User: What is the target, and where does the binder sit on it?

Advisor: The target is Prp, a ribosomal-processing cysteine protease from Lentilactobacillus parabuchneri. The site spans one face of a helix, the neighbouring strands and the C-terminal tail. All structures and outcomes here are model predictions, and experiments might show something different.

User: The target sequence is: MIQIQVNRTRKTTTIRLWGHSGLASYGHDIVCSAISIMMAQLRDYLSCAEAKDDGSEVSIVAKNLDTGDERLIEAFIGTALQVEAQYPKNVKVVIVHDG

The starting binder, a nanobody numbered sequentially along its chain, is: QVQLVESGGGLVQAGGSLRLSCAASGNIDGDWFAGWYRQTPGSQRELVATIFRLIGSTAGNTNYVDSVKGRFTISGDNAKNTVYLQMSSLKPEDTAVYYCNLRIFLENTPESENYWGQGTQVTVSS

Computed backbone of the complex, before any changes:
């Protein structure tokens, strides 16, 4: 199961990705490929983001979000939730809002 | 615990309209994701439309499957803890049991709550 956790504060959004989808054999997993492209889009288009990949977890920390950054993050979250809705056994999305 | 009650289903002629409601019995403060699904006998439950809401956002983000775009509208009313599906230009192919799903994301924890309604029948006669 792919795990996507989004931690939201007023100024910072952290997106963490780990695990396996289990949808198909290695190299044929369209869900894993879709999520990877979505993560790459954030990494490349967010205005102030730090990305890390340690081989088991990919993370993006975005700070000083402008309106365009917020819209990109909303699109990522909405698309991730849509993928979870279609593949609930293979993808889990968690959103945490820090009060 | 939240309970979901769907209503608004029934028999309607092709080209007609129905409005489905999904009322939540508890408070749904926070980030949440809701969807309408439909199912015919012998088939898997099919996603129809989704809406999600983030704290601090002024509008929900909606999505639709291609077969209902332009005909169905999903919306939410936080004051009434209710999600709606407005269906227009109904076709016999839209005949199904419609289910509401609500997922509530909890503050300061990775845990979430996930609820399903009992279903409401929509029958579209030709």
């Amino acid at each position: 199961m792919i795990q996507i956790q989004v931690n939201r504060t007023r100024k910072t959004t952290t997106i963490r990705l780990w695990g396996h989808s289990g949808l198909a054999s290695y190299g044929h997993d369209i869900v894993c490929s879709a999520i990877s492209i979505m993560m790459a889009q954030l990494r490349d288009y967010l205005s102030c983001a730090e990305a890390k990949d340690d081989g088991s977890e990919v993370s993006i920390v975005a700070k000083n979000l402008d309106t365009g950054d917020e819209r990109l993050i909303e699109a990522f979250i909405g698309t991730a939730l849509q993928v979870e809705a279609q593949y609930p056994k293979n993808v889990k999305v968690v959103i945490v809002h820090d009060g | 615990q939240v309970q979901l009650v769907e209503s608004g289903g029934g028999l309607v002629q092709a080209g007609g309209s129905l409005r489905l409601s999904c009322a939540a019995s508890g408070n749904i403060d926070g980030d949440w994701f809701a969807g309408w699904y439909r199912q015919t006998p012998g088939s898997q439950r099919e996603l129809v439309a989704t809406i999600f809401r983030l704290i601090g956002s002024t509008a929900g983000n909606t999505n639709y499957v291609d077969s209902v775009k332009g005909r169905f509208t999903i919306s939410g009313d936080n004051a009434k803890n209710t999600v709606y599906l407005q269906m227009s230009s109904l076709k016999p192919e839209d005949t199904a049991v419609y289910y509401c799903n609500l997922r509530i994301f909890l503050e300061n924890t990775p845990e979430s709550e996930n609820y399903w309604g009992q279903g409401t029948q929509v029958t579209v006669s030709s």

Each mutant is compared with the parent, meaning the best design so far. What does Asn108→Gly do in the binder's CDR3?

Advisor: It gives a predicted loss. Glycine keeps the backbone hydrogen bond with target His97 but drops asparagine's bond to the Gly99 backbone. Binder Asp31 gains a bond to His97, apparently too little to compensate.

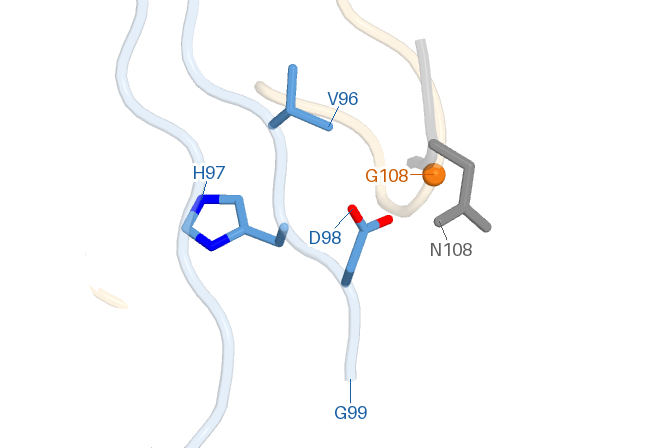
Asn108→Gly beside target His97 and Gly99, with the old side chain gray, the new one orange and target residues blue. Here and below, any dashes link polar atoms that lie close in one sampled model; the discussion ignores those that don't recur across predictions.

User: What about Leu54→Pro in CDR2 with Pro110→Met in CDR3?

Advisor: Predicted binding is reduced. Position 54 trades contact with target Arg8 for Glu74, while Met110 settles against target Val94, which proline only grazes. Proline may distort CDR2, but the two effects cannot be separated.

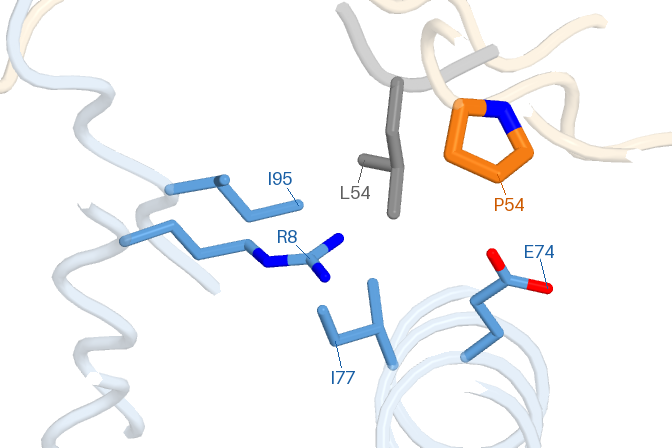
Leu54→Pro with target Arg8, Glu74, Ile77 and Ile95.

User: And Asn108→Asp?

Advisor: This mutant is inferior by the score. The backbone bond with target His97 survives, but the bond to Gly99 goes, and the new negative charge sits near target Asp98, where repulsion is plausible.

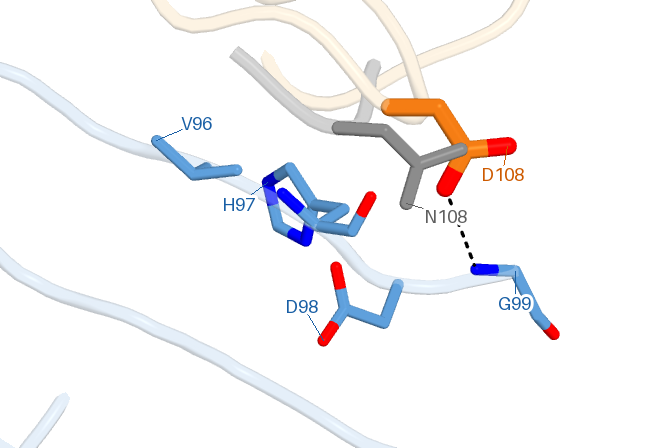
Asn108→Asp with target His97, Asp98 and Gly99.

User: How does Arg103→Asn in CDR3 fare?

Advisor: It is predicted to diminish binding. Arginine forms a salt bridge with target Glu84 and a hydrogen bond to the Val93 backbone, despite lying near the positive Lys92. The shorter, neutral asparagine makes no lasting contact, and binder Asp31 and Leu54 also lose hold of target Arg8.

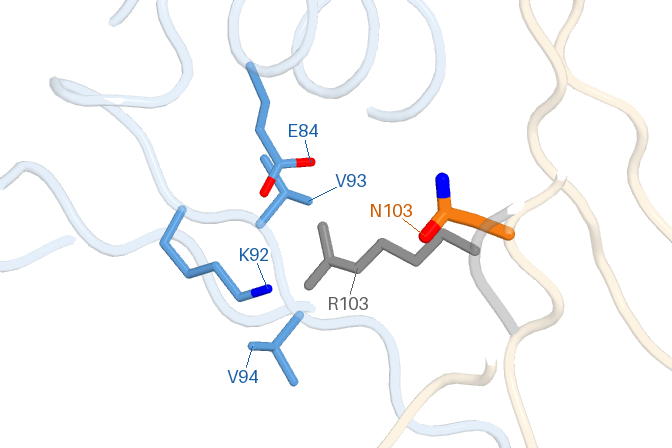
Arg103→Asn with target Glu84, Lys92 and Val93.

User: What happens with Leu106→Phe, also in CDR3?

Advisor: The result is a large predicted loss, with no reliable binding arrangement. Leucine only brushes target Ile95, so contacts do not explain this. The ring might disturb the loop's own shape.

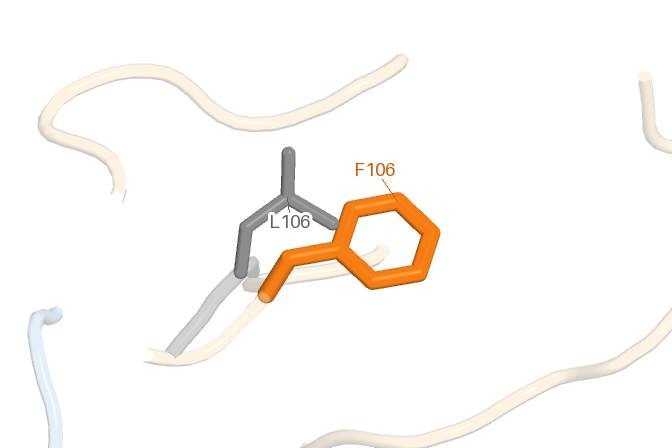
Leu106→Phe overlaid on the parent's pose, with no target residue close enough to draw.

User: And Leu106→Glu?

Advisor: Predicted binding is reduced. Glutamate just grazes target His97, and binder Arg103 loses its bond to the Val93 backbone. That indirect change suggests leucine helps position CDR3.

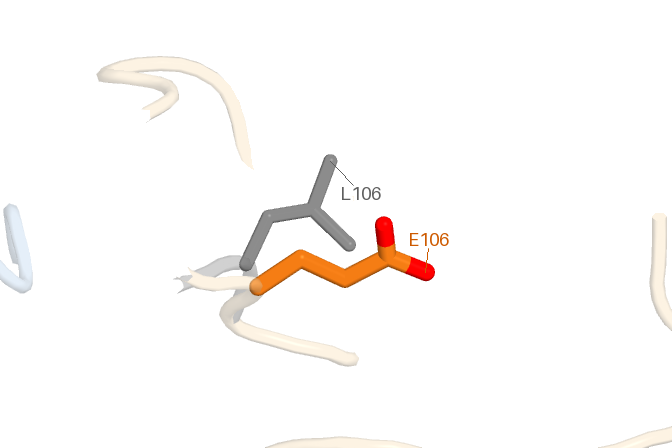
Leu106→Glu with the parent overlaid on the mutant's pose and no target residue close enough to draw.

User: What of Asn108→Thr with Thr109→Ser?

Advisor: The pair is far inferior by the score. In the parent, Asn108 bonds to target His97 and Gly99, and Thr109 lightly touches Val96. The mutant cannot be placed with confidence. Moving a branched side chain along the loop may strain it, though neither substitution is tested alone.

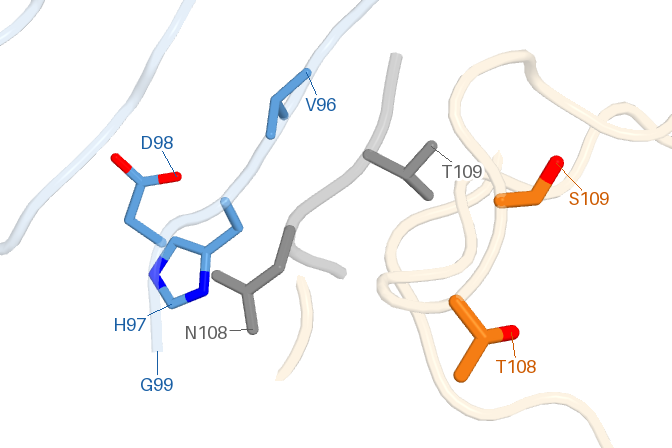
Asn108→Thr and Thr109→Ser overlaid on the parent's pose, near target Val96 to Gly99.

User: How about Asp31→Lys in CDR1 with Arg103→Tyr?

Advisor: These are predicted to diminish binding sharply, leaving no dependable docked structure. They remove the partners for salt bridges with target Arg8 and Glu84, and lysine would bring a positive charge toward Arg8. Either could be responsible.

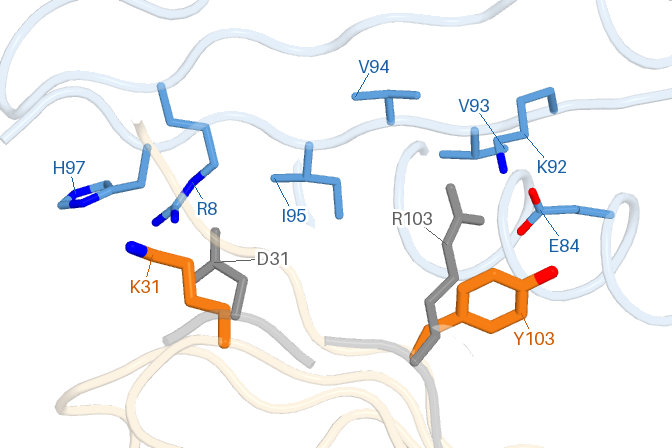
Asp31→Lys and Arg103→Tyr overlaid on the parent's pose, with target Arg8, Glu84 and Lys92 to Ile95.

User: And Arg103→Glu alone?

Advisor: There is a large predicted loss, and the binding geometry becomes uncertain. An acid would face target Glu84 where arginine forms a salt bridge. With the asparagine result, this suggests that the position needs a long, positive side chain.

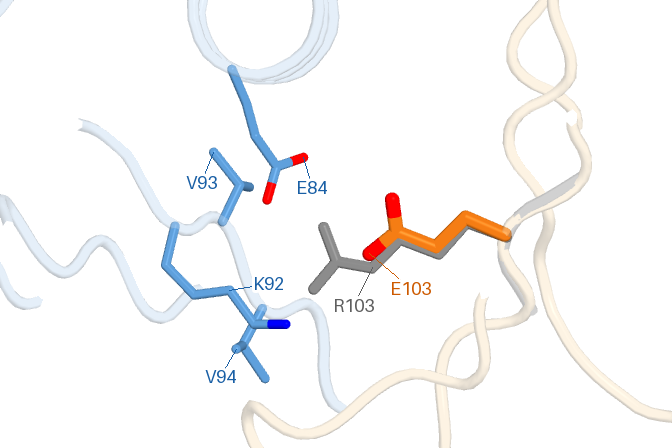
Arg103→Glu overlaid on the parent's pose, with target Glu84, Lys92 and Val93.

User: What does Phe33→Leu do in CDR1?

Advisor: It is predicted to boost binding, and this mutant becomes the parent. Phenylalanine rests against target Leu81 and Ala85, whereas leucine touches only Leu81. Binder Phe105 loses its Leu81 contact, and Arg103 no longer lies close to target Lys92. Less repulsion might help, but the contacts offer no clear explanation.

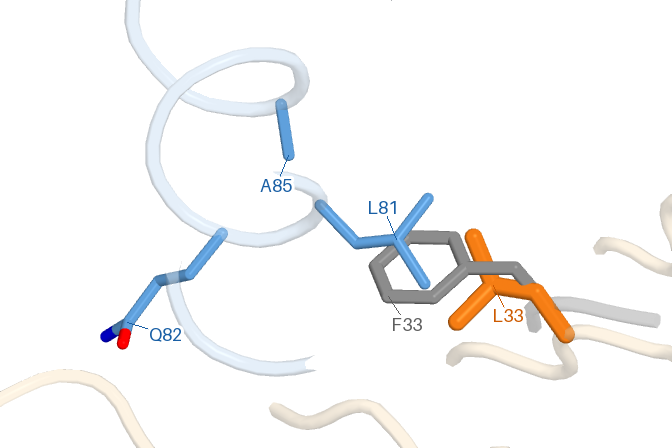
Phe33→Leu with target Leu81, Gln82 and Ala85.

User: What about Phe52→Leu in CDR2?

Advisor: Predicted binding is essentially unchanged, so the parent stays. The ring covers target Glu74, Ile77, Gly78 and Leu81, while leucine keeps only the hydrophobic Ile77 and Leu81. Binder Phe105 regains Leu81 and Asn61 bonds to the Glu74 backbone, but Asp31 leaves target Ile95. These shifts may cancel out.

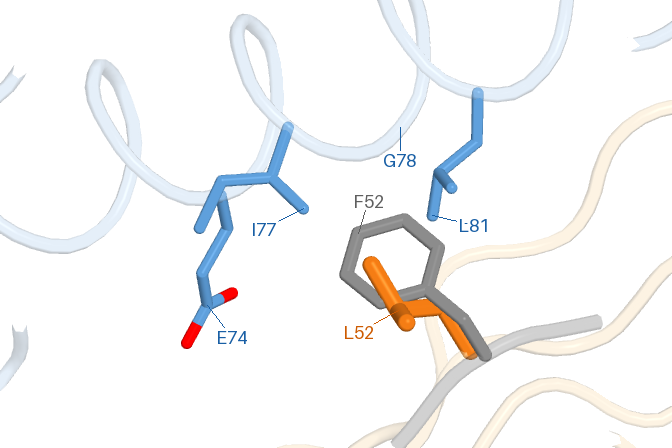
Phe52→Leu with target Glu74, Ile77, Gly78 and Leu81.

User: And Phe52→Tyr with Glu107→Gly in CDR3?

Advisor: Predicted binding is greatly reduced, and no trustworthy complex emerges. Tyrosine would push a hydroxyl toward the helix face that phenylalanine covers. Glycine may loosen the loop where Glu107 bonds to the target's Gly99 backbone. Their shares of the loss are unknown.

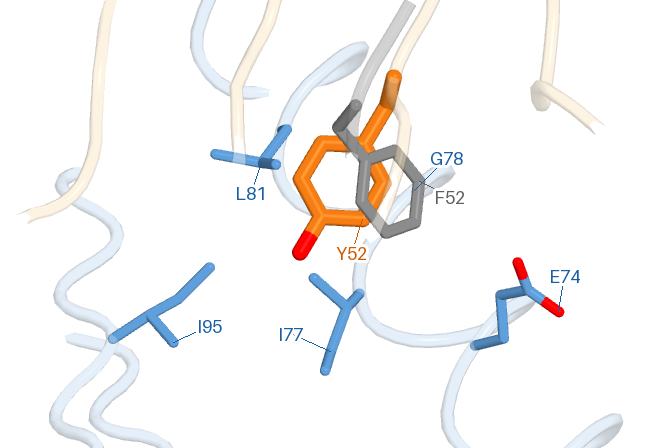
Phe52→Tyr with target Glu74, Ile77, Gly78, Leu81 and Ile95.

User: How does Glu107→Arg with Ser112→Glu in CDR3 fare?

Advisor: This mutant is superior by the score, and both substitutions are carried forward. Arg107 keeps the bond to the target's Gly99 backbone and removes an acid from near the acidic tail. Glu112 forms a salt bridge with target Lys92, where serine has no stable contact. Either charge change could help, even though binder Arg103 loses its Val93 bond and again sits near Lys92.

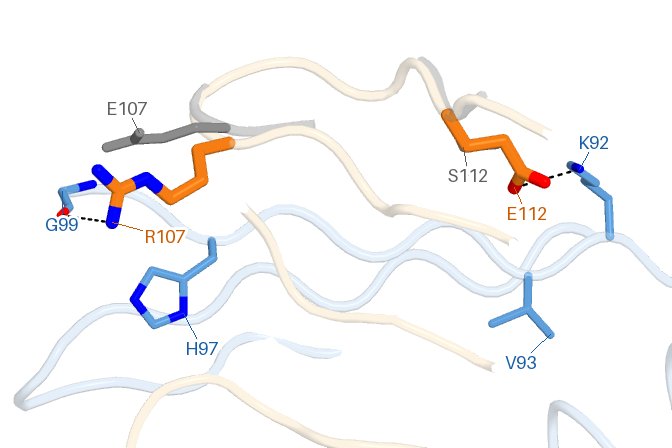
Glu107→Arg and Ser112→Glu with target Lys92, Val93, His97 and Gly99.

User: What happens with Leu33→Tyr and Asn108→Asp?

Advisor: There is no clear predicted gain or loss, and neither is kept. Tyrosine contacts target Leu81 as leucine does, while binder Leu54 loses contact with Glu74. Asp108 again lies near target Asp98, but here it bonds to both His97 and Gly99, so its cost may depend on its surroundings.

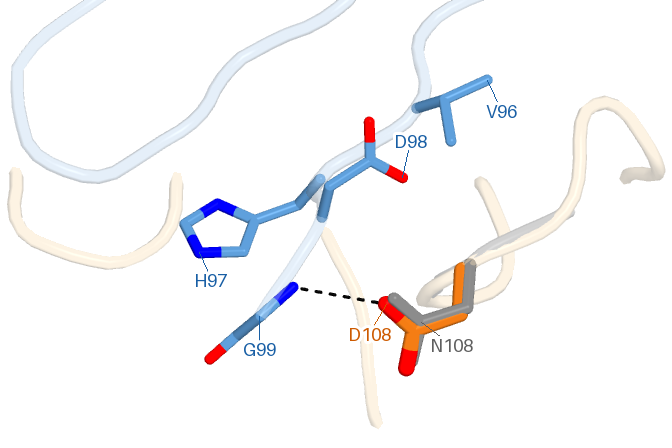
Asn108→Asp with target Val96, His97, Asp98 and Gly99.

User: And Phe52→Leu on the current parent?

Advisor: Predicted binding is improved, making this the new parent. As before, leucine keeps target Ile77 and Leu81, gives up Glu74 and Gly78, and binder Phe105 regains Leu81. The two parents differ only by Arg107 and Glu112, so the benefit appears to depend on that background, for reasons the contacts leave unclear.

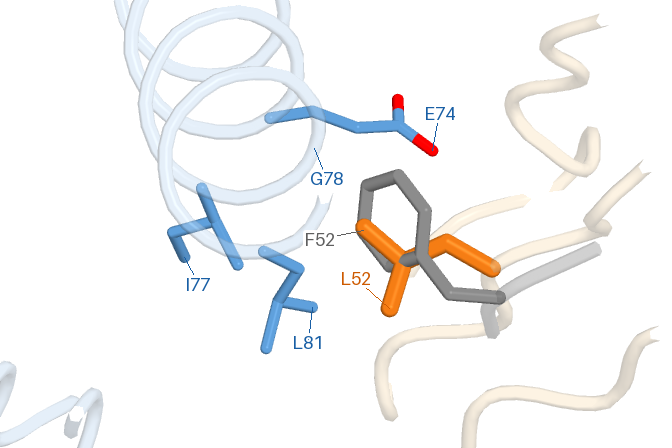
Phe52→Leu with target Glu74, Ile77, Gly78 and Leu81.

User: What about Ile55→Arg in CDR2 with Phe105→Trp in CDR3?

Advisor: The mutant is about level by the score and is not kept. Arg55 retains the backbone bond to target Arg8 and swaps contact with His97 for a salt bridge to Asp98 and a bond to Gly99. Trp105 still meets Leu81 and Ile95, adding a backbone bond to His97. However, binder Arg107 and Asn108 lose their bonds to Gly99, so the loops may be competing for the tail.

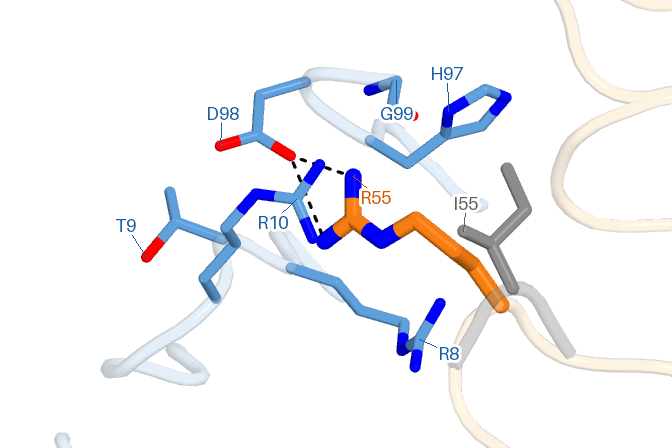
Ile55→Arg with target Arg8, His97, Asp98 and Gly99.

User: And Leu54→Lys with Leu106→Tyr?

Advisor: Together they bring a large predicted loss, with no convincing placement on the target. Leu54 lies against target Arg8 and Glu74, and lysine could be repelled by the former. Tyrosine puts a ring at position 106, beside target Ile95, where phenylalanine alone is predicted to be very costly, so it could suffice as the cause.

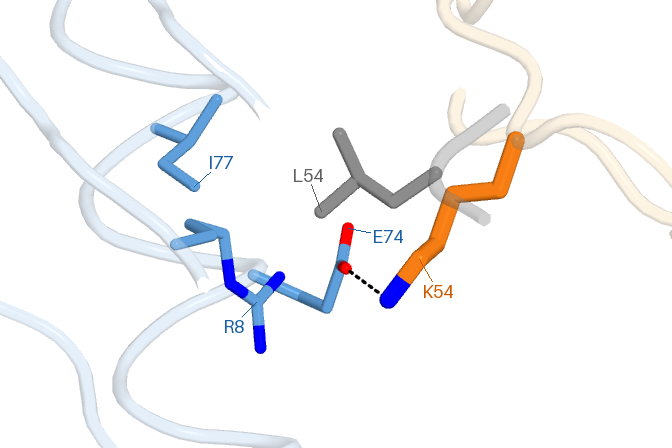
Leu54→Lys with target Arg8, Glu74 and Ile77.

User: What does Ile104→Val do in CDR3?

Advisor: Predicted binding stays about the same, as does the parent. Neither side chain makes sustained contact with the target, and both are branched and hydrophobic, which probably makes the trimming harmless.

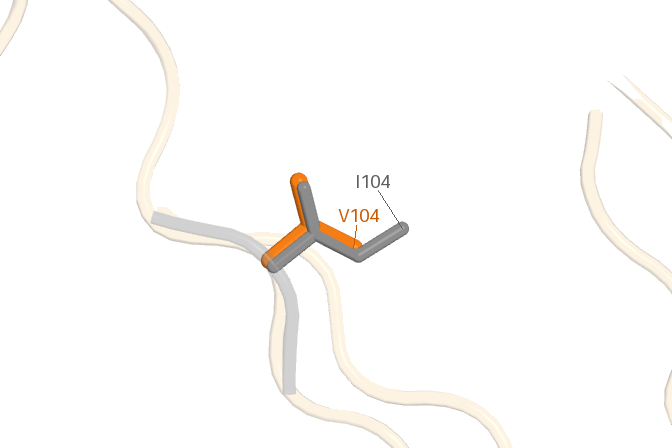
Ile104→Val, with no target residue close enough to draw.

User: How about Asp31→Glu with Arg107→Gln?

Advisor: The pair gives a predicted gain and is kept. The longer Glu31 preserves the salt bridge with target Arg8 and also reaches His97. Gln107 replaces arginine's bond to Gly99 with one to the Asp98 backbone, and lies along His97, Asp98 and Gly99. Binder Phe105 adds a backbone bond to His97, Ile55 shifts from His97 to Gly99, and Asn108 loses its Gly99 bond. A closer fit along the tail may explain the gain, but neither substitution can be credited alone.

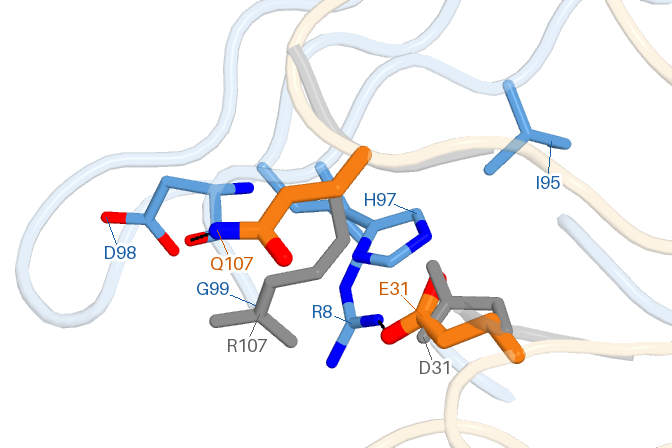
Asp31→Glu and Arg107→Gln with target Arg8, Ile95, His97, Asp98 and Gly99.

User: Which design is best overall?

Advisor: That last mutant is far superior to the start by the score, and its interface is modelled with confidence. It carries Asp31→Glu, Phe33→Leu, Phe52→Leu, Glu107→Gln and Ser112→Glu.

Its sequence is: QVQLVESGGGLVQAGGSLRLSCAASGNIDGEWLAGWYRQTPGSQRELVATILRLIGSTAGNTNYVDSVKGRFTISGDNAKNTVYLQMSSLKPEDTAVYYCNLRIFLQNTPEEENYWGQGTQVTVSS

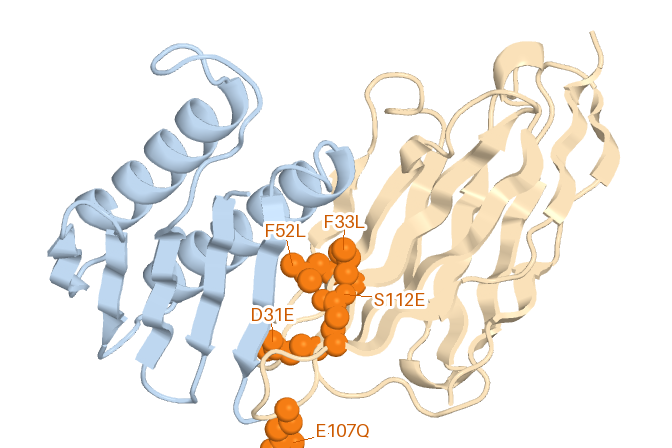
The whole final complex, with the target pale blue, the binder pale orange and side chains that differ from the start as orange spheres.

User: What does this target want from a binder?

Advisor: The predictions favor salt bridges on either side of a hydrophobic patch: an acid at binder position 31 for target Arg8, and Arg103 for target Glu84. Between them, binder Leu33, Leu52, Leu54 and Phe105 cover target Ile77, Leu81 and Ile95. Leucine is preferred to phenylalanine at 33 and, depending on the background, at 52.

Backbone hydrogen bonds secure the edges, from binder Ile55 to target Arg8 and from Phe105 and Asn108 to His97, with the neutral, polar Gln107 following the tail. Glu112 arrives as part of a predicted gain, but its bridge to target Lys92 is not among the final contacts, so its role is less certain.

The predictions disfavor replacing Arg103, especially with an acid, and putting glycine at 108, where aspartate also brings no benefit. They also disfavor a ring or an acid in place of Leu106, even though that residue hardly meets the target.